Engineer: The target is large ribosomal subunit protein uL13: MEVVDAQDTILGRLATEVAKKSLKGEEFIILNAEKIVISGNKDVIFKRYLERRQRGCPIHGPFFPSKPDMIVKRAIRNMLPHKKDYGKAALKRIKVFSRVPEEYKDKKMVKIGKQADKLNCNFVFIYEISEYLGGIK

The starting minibinder, 89 residues long, is: SLEKLKKLLEKFEDKLNDADIDFEKYIEEKKDDFKEAIKEINGGDIDEDELDKEYDKLKKKFKSGEGGEALANIIDKLEELIKEEEEKQ

Modelled complex:
Amino acid sequence: MEVVDAQDTILGRLATEVAKKSLKGEEFIILNAEKIVISGNKDVIFKRYLERRQRGCPIHGPFFPSKPDMIVKRAIRNMLPHKKDYGKAALKRIKVFSRVPEEYKDKKMVKIGKQADKLNCNFVFIYEISEYLGGIK
Amino acid sequence: SLEKLKKLLEKFEDKLNDADIDFEKYIEEKKDDFKEAIKEINGGDIDEDELDKEYDKLKKKFKSGEGGEALANIIDKLEELIKEEEEKQ
């Protein structure tokens, strides 16, 4: 089991590495999911995610989640063959949390993927997207 | 050209950070972008038959649940090519 501090980690790189290792049987706890980043232009990113949020139907509601941990888990899910049993099992091995739950505060944390300090461009935090979508205040 | 490589890299990185990516749909819709990336990675000296074979291999990875890793690897190779071109100046 790996406990990951995802603060300042780039979403796509994190998701690909977690998905790959989870398919091999590794378990992951992803912390500080709201502080994961997406590189790019803020306005383009916000418009993209709002359009996806609005694609729901009246009976079932929006398909795309608005809460930070759920957005990140969706990104990981889409890196997996999640319709197959072994993909579903891999997804169950991954837990995603906003902030740091009390039970993990004393755990040794690792960093994986690519960090935002290596970027030469603009980025947004997942919590900014979630706030824009109405998932948090 | 260096500008073309940078445009491809930007498109692919943007898509890798898309939390709702459909890899199979993406590679089908952006076939020309992926073929161009394959050409650049192979030094521009690849015939159309070999290009189609490499594209089909990549598409198979995108269908098998390895799309995220495969796209990240393409991005890494494009970053290396861009760095090499900039160092020739």

How does it sit?

Analyst: The structures and outcomes here are all computed, and none is measured. At the end of binder helix 1, Asp14 pairs with target Arg48, while Leu16 and Asn17 meet target Gly12. The following loop lies against target Tyr49, Arg52, Phe64 and Asn78, and Phe23 in helix 2 rests on target Met79. From helix 5, Glu69, Asp76 and Glu79 form salt bridges with target Lys20, Arg13 and Lys114, respectively.

Engineer: In helix 1, Leu16 touches target Gly12, while Asn17 hydrogen-bonds to target Gly12, Ser39 and Tyr49 and leans on Ile38. Does L16K with N17Y cost us anything in binding?

Analyst: Yes, a great deal of predicted binding is lost, so the starting design remains the baseline. The mutant cannot be placed reliably on the target. A new charge and a bulky ring may both fit poorly so close to the target's backbone, but their effects can't be separated.

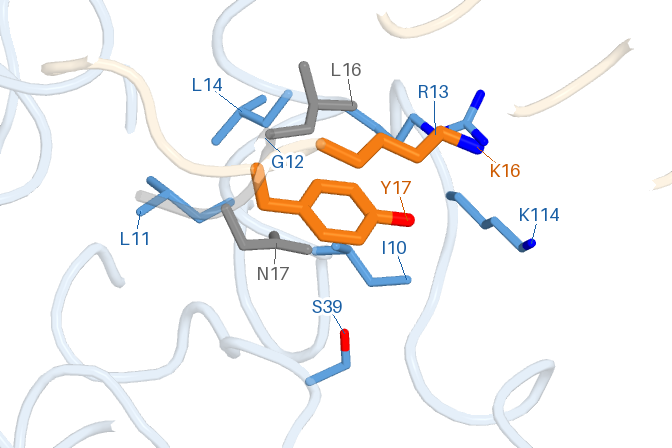
L16K and N17Y overlaid on the earlier pose near target Gly12, Arg13 and Ser39, with old side chains gray, new ones orange and target residues blue. Here and below, any dashes link polar atoms that lie close in one sampled model; the discussion ignores those that don't recur across predictions.

Engineer: Glu69 in helix 5 lies against target Lys20 and pairs with its charge. Does the binder bind better with E69Q?

Analyst: Yes, far better in the prediction, and this becomes the baseline. Gln69 still touches target Lys20, reaches Leu23 and hydrogen-bonds to the backbone of Met79. Binder Leu16 also gains contact with that methionine. An amide can donate a hydrogen bond where a carboxylate cannot, and a neutral residue probably suits this partly hydrophobic patch.

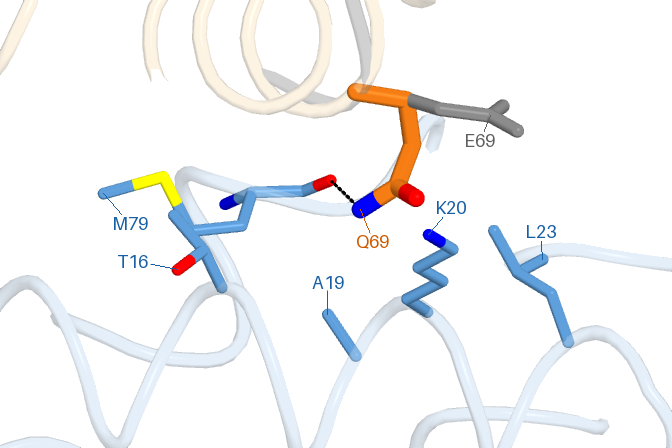
E69Q beside target Lys20, Leu23 and Met79.

Engineer: The binder's loop residue Ala19 sits against target Tyr49, Arg52 and Phe64, and Asp76 in helix 5 now pairs with target Lys20. What's the verdict on A19T with D76E?

Analyst: Unfavourable, with weaker predicted binding. Thr19 keeps the aromatic neighbours and adds target Ala75, but Glu76 has no stable partner. Either a branched side chain in the loop or the lost salt bridge could be responsible.

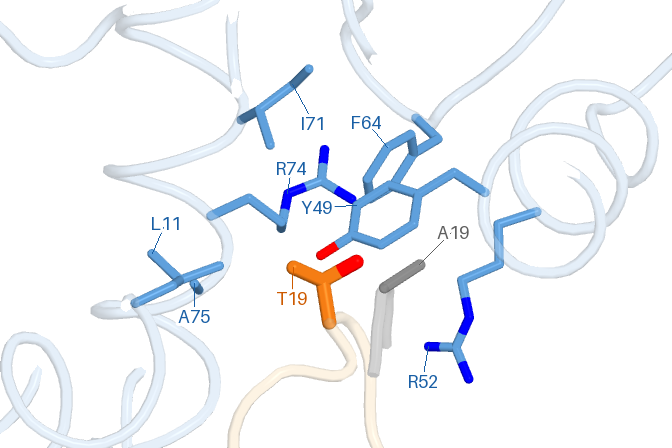
A19T among target Tyr49, Arg52, Phe64 and Ala75.

Engineer: Lys15 in helix 1 has no lasting target contact, while Glu79 in helix 5 now pairs with target Arg13. Is binding lost with K15Y and E79K?

Analyst: Yes, predicted binding declines steeply, and no dependable pose emerges. Putting a positive charge next to target Arg13 is a plausible cause, though the tyrosine may contribute.

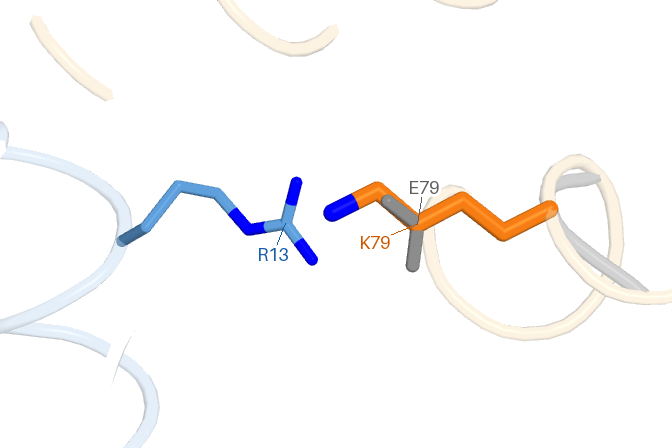
E79K overlaid on the earlier pose near target Arg13.

Engineer: Binder Ala19 touches target Tyr49, Arg52 and Phe64, and Gly65, in another loop, grazes target Leu80 and Pro81. Say whether A19W with G65F hurts or helps.

Analyst: It hurts predicted binding badly. Trp19 extends to target Arg74, and Phe65 lies on target Leu23 and Pro81. However, binder Asp20 loses its salt bridge to target Arg52, and binder Ser64 its backbone hydrogen bond to target Lys84. The large rings may make their contacts at the expense of the loops around them.

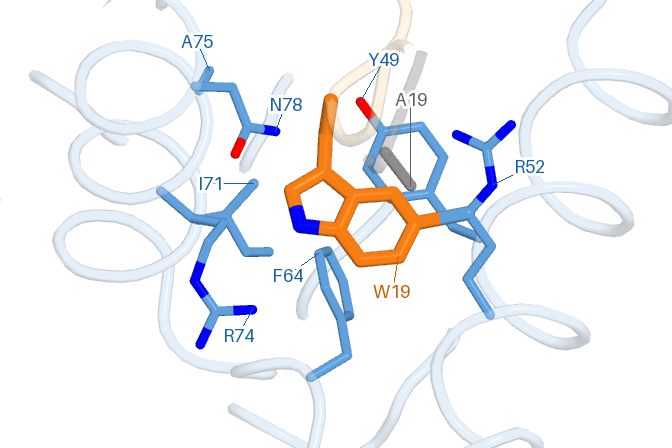
A19W among target Tyr49, Arg52, Phe64 and Arg74.

Engineer: Back to Glu79, the helix 5 partner of target Arg13. Briefly: E79V and binding?

Analyst: Impairs it severely, as modelled. Val79 makes no steady contact, and binder Gln69 slips off target Lys20. This replacement comes alone, so it suggests that the salt bridge matters, although valine is also a poorer helix former.

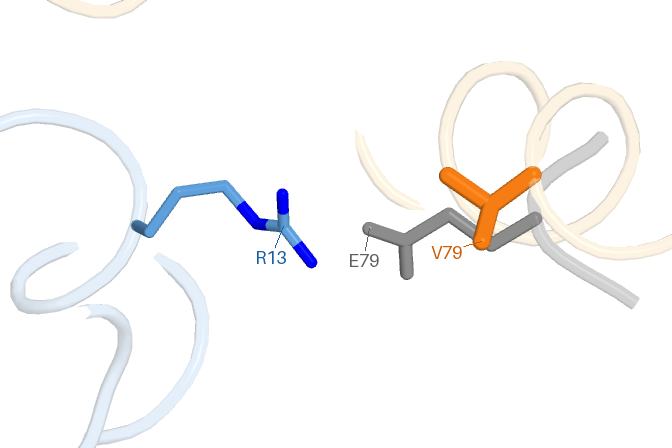
E79V near target Arg13.

Engineer: Leu16 in helix 1 nestles against target Gly12, Thr16 and Met79, and Ala72 in helix 5 touches the same threonine. Does L16I with A72Y cost us anything?

Analyst: Yes, the predicted loss is large. Ile16 keeps those neighbours and Tyr72 adds target Lys20, yet the salt bridges from binder Glu13 to target Lys114 and from binder Asp20 to target Arg52 disappear. The altered shapes may change how the helices settle, but neither replacement can be singled out.

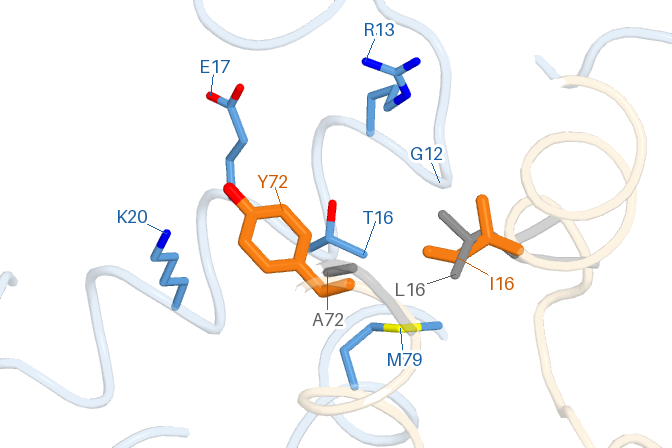
L16I and A72Y near target Gly12, Thr16, Lys20 and Met79.

Engineer: Gly68 in helix 5 only brushes target Met79. Does the binder bind better with G68Y?

Analyst: No, it is predicted to be far worse, with no trustworthy placement. Glycine has no side chain, so its light contact may reflect a close approach that leaves no room for a ring.

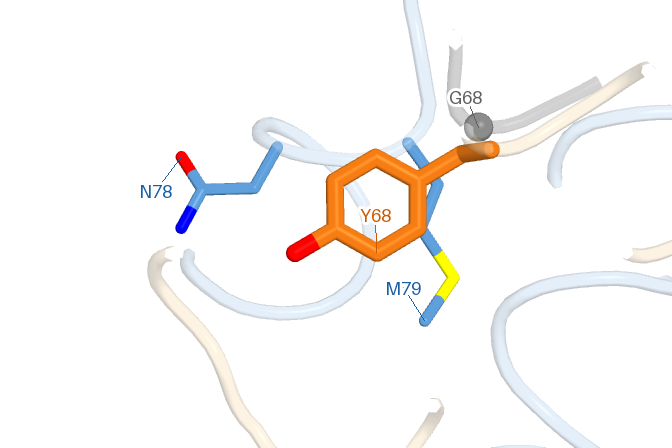
G68Y near target Asn78 and Met79.

Engineer: Phe23 in helix 2 makes only glancing contact with target Asn78 and Met79 in this baseline. What's the verdict on F23N?

Analyst: Unfavourable, with much weaker computed binding. Asn23 has no regular target partner, and although binder Ile21 now lies against those residues, binder Asp18 loses its hold on target Arg48. The ring may support the neighbouring loop as well as touching the target.

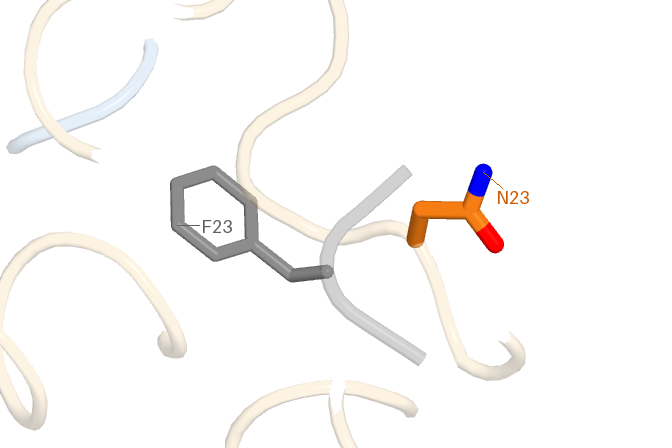
F23N, with no target residue near enough to be drawn.

Engineer: In helix 5, Gln69 contacts target Lys20, Leu23 and the Met79 backbone, and Glu79 pairs with target Arg13. Is binding lost with Q69I and E79K?

Analyst: Yes, modelled binding declines sharply. Ile69 rests on target Ala19 and Lys20, while Lys79 finds no stable partner. Given E79V, I suspect the loss of the acid, but this mutant doesn't isolate it.

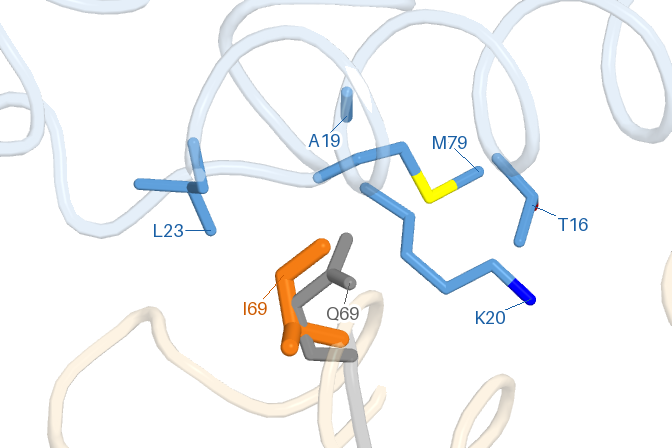
Q69I near target Ala19, Lys20, Leu23 and Met79.

Engineer: Ile21 in the binder's loop skims target Asn78 and Met79, and Gln69 has the contacts I just described. Say whether I21L with Q69I hurts or helps.

Analyst: It helps predicted binding, and both replacements enter the baseline. Leu21 makes a backbone hydrogen bond to target Asn78, and Ile69 sits on target Ala19 and Lys20. Binder Ala19 gains a backbone hydrogen bond to target Tyr49, and binder Asp18 switches its salt bridge from target Arg48 to Arg52. Leucine may let the loop settle better, while isoleucine may suit the alanine and the lysine's hydrocarbon stem. The credit belongs to the pair.

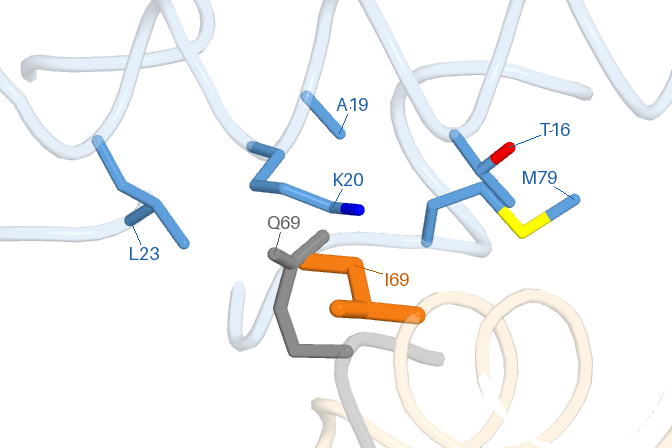
Q69I beside target Thr16, Ala19, Lys20 and Leu23.

Engineer: Phe23 in helix 2 now rests against target Asn78 and Met79. Briefly: F23I and binding?

Analyst: Impairs it greatly, by prediction. Ile23 keeps no steady contact, and binder Leu21 loses its hydrogen bond to target Asn78. Being hydrophobic is apparently not enough here; the ring's reach and flat shape probably matter.

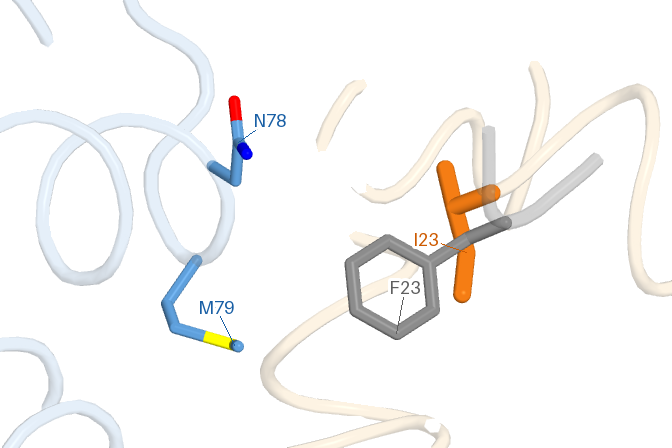
F23I near target Asn78 and Met79.

Engineer: Leu16 in helix 1 still lies on target Gly12, Thr16 and Met79. Does L16D cost us anything?

Analyst: Yes, a large loss of binding is expected, and the mutant has no reliable pose. Burying a short, charged side chain against this uncharged patch would probably be costly, even with basic target residues nearby.

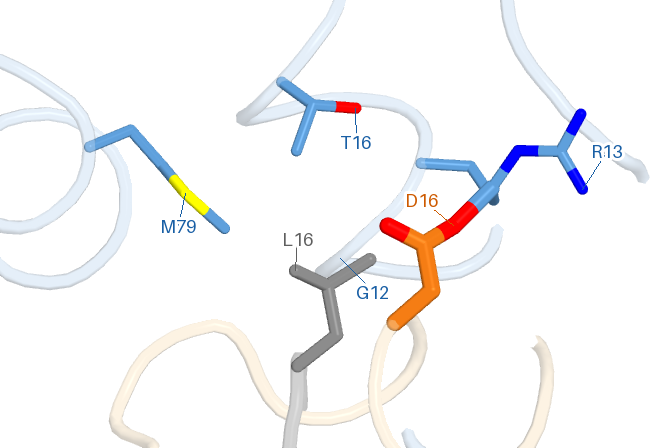
L16D near target Gly12, Arg13, Thr16 and Met79.

Engineer: Asn17 in helix 1 hydrogen-bonds to the target's Gly12 backbone, touches target Ile38 and bonds through its own backbone to target Tyr49. Does the binder bind better with N17E?

Analyst: No, worse in the prediction. Glu17 keeps all those interactions, so the contacts don't explain the decline. The extra length or charge may carry a cost.

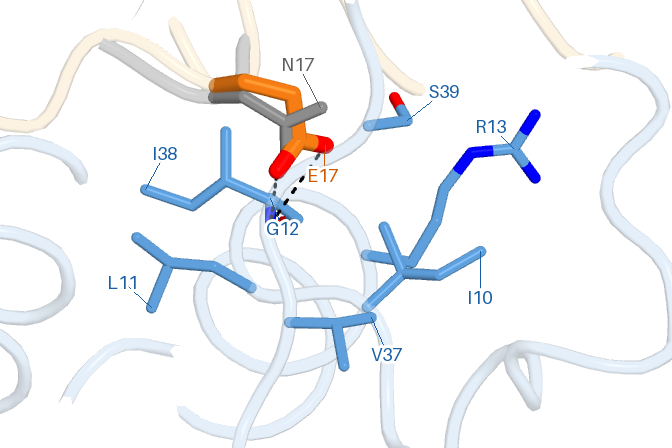
N17E near target Gly12, Ile38 and Ser39.

Engineer: Phe23 in helix 2 lies on target Asn78 and Met79, and Ile75 in helix 5 just reaches target Arg13. What's the verdict on F23Q with I75F?

Analyst: Unfavourable, with far weaker predicted binding. Phe75 settles against target Arg13, but Gln23 only grazes target Asn78, and the binder's loop loses its backbone hydrogen bonds to target Tyr49 and Asn78. That fits the other Phe23 mutants, though I75F may share the blame.

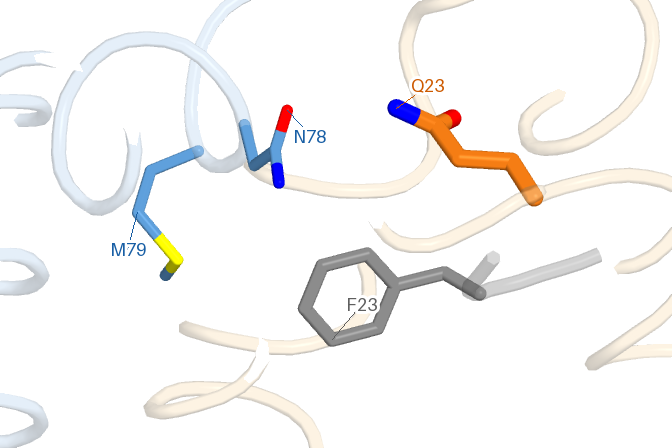
F23Q near target Asn78 and Met79.

Engineer: Lys25 in helix 2 has no consistent target contact, and Glu79 in helix 5 now bridges target Arg13 and Lys114. Is binding lost with K25E and E79K?

Analyst: Yes, computed binding falls a long way. Neither new residue engages the target steadily, the binder shifts, and its helix 1 loses the salt bridge to target Arg48 and the hydrogen bond to target Gly12. Repulsion of Lys79 could drive that shift, but K25E isn't tested alone.

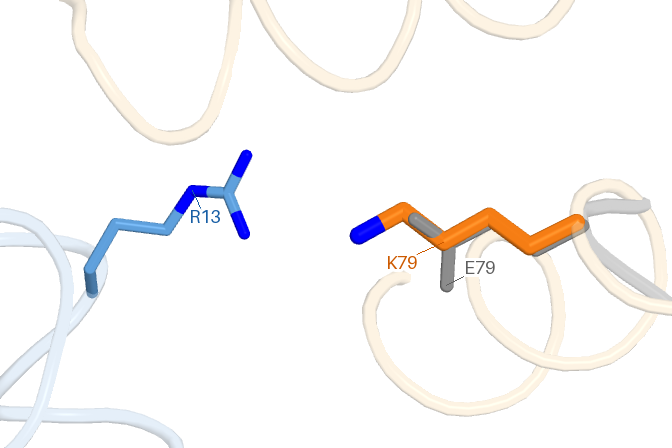
E79K near target Arg13, with the old binder overlaid on the new pose.

Engineer: Which design is best overall?

Analyst: The one carrying I21L and E69I relative to the start, reached by way of Gln69. It is predicted to bind far better than the starting design, and its interface is modelled with confidence. Its sequence is: SLEKLKKLLEKFEDKLNDADLDFEKYIEEKKDDFKEAIKEINGGDIDEDELDKEYDKLKKKFKSGEGGIALANIIDKLEELIKEEEEKQ

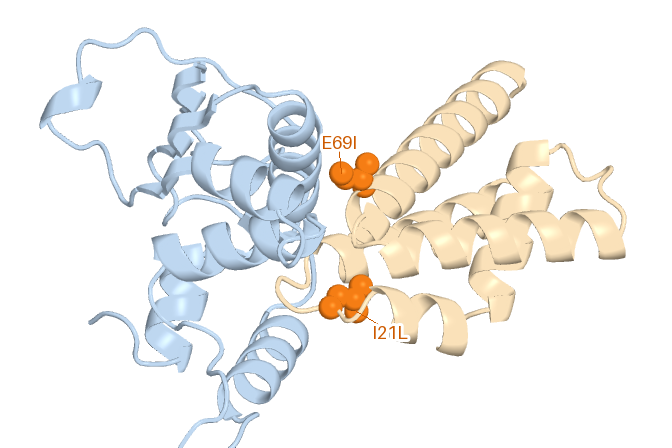
The final complex, with the target pale blue, the binder pale orange and the side chains changed by I21L and E69I as orange spheres.

Engineer: What does this target want from a binder?

Analyst: The predictions favour close packing around target Gly12, Thr16 and Met79, with acids facing the surrounding basic residues. On the binder, that means a hydrophobic leucine at 16, a short neutral amide at 17 and an aromatic ring at 23. Glu79 should stay acidic for target Arg13 and Lys114, while binder Asp14 and Asp18 supply partners for target Arg48 and Arg52.

Binder position 69 is the exception: despite facing a lysine, it is predicted to do better uncharged, as glutamine or, better still, as isoleucine together with Leu21.

The predictions argue against charge at binder positions 16 and 17, losing the ring at 23 or the acid at 79, and bulk at Gly68. Enlarging binder Ala19, Gly65 or Ala72 also looks unpromising, though that evidence comes only from paired replacements.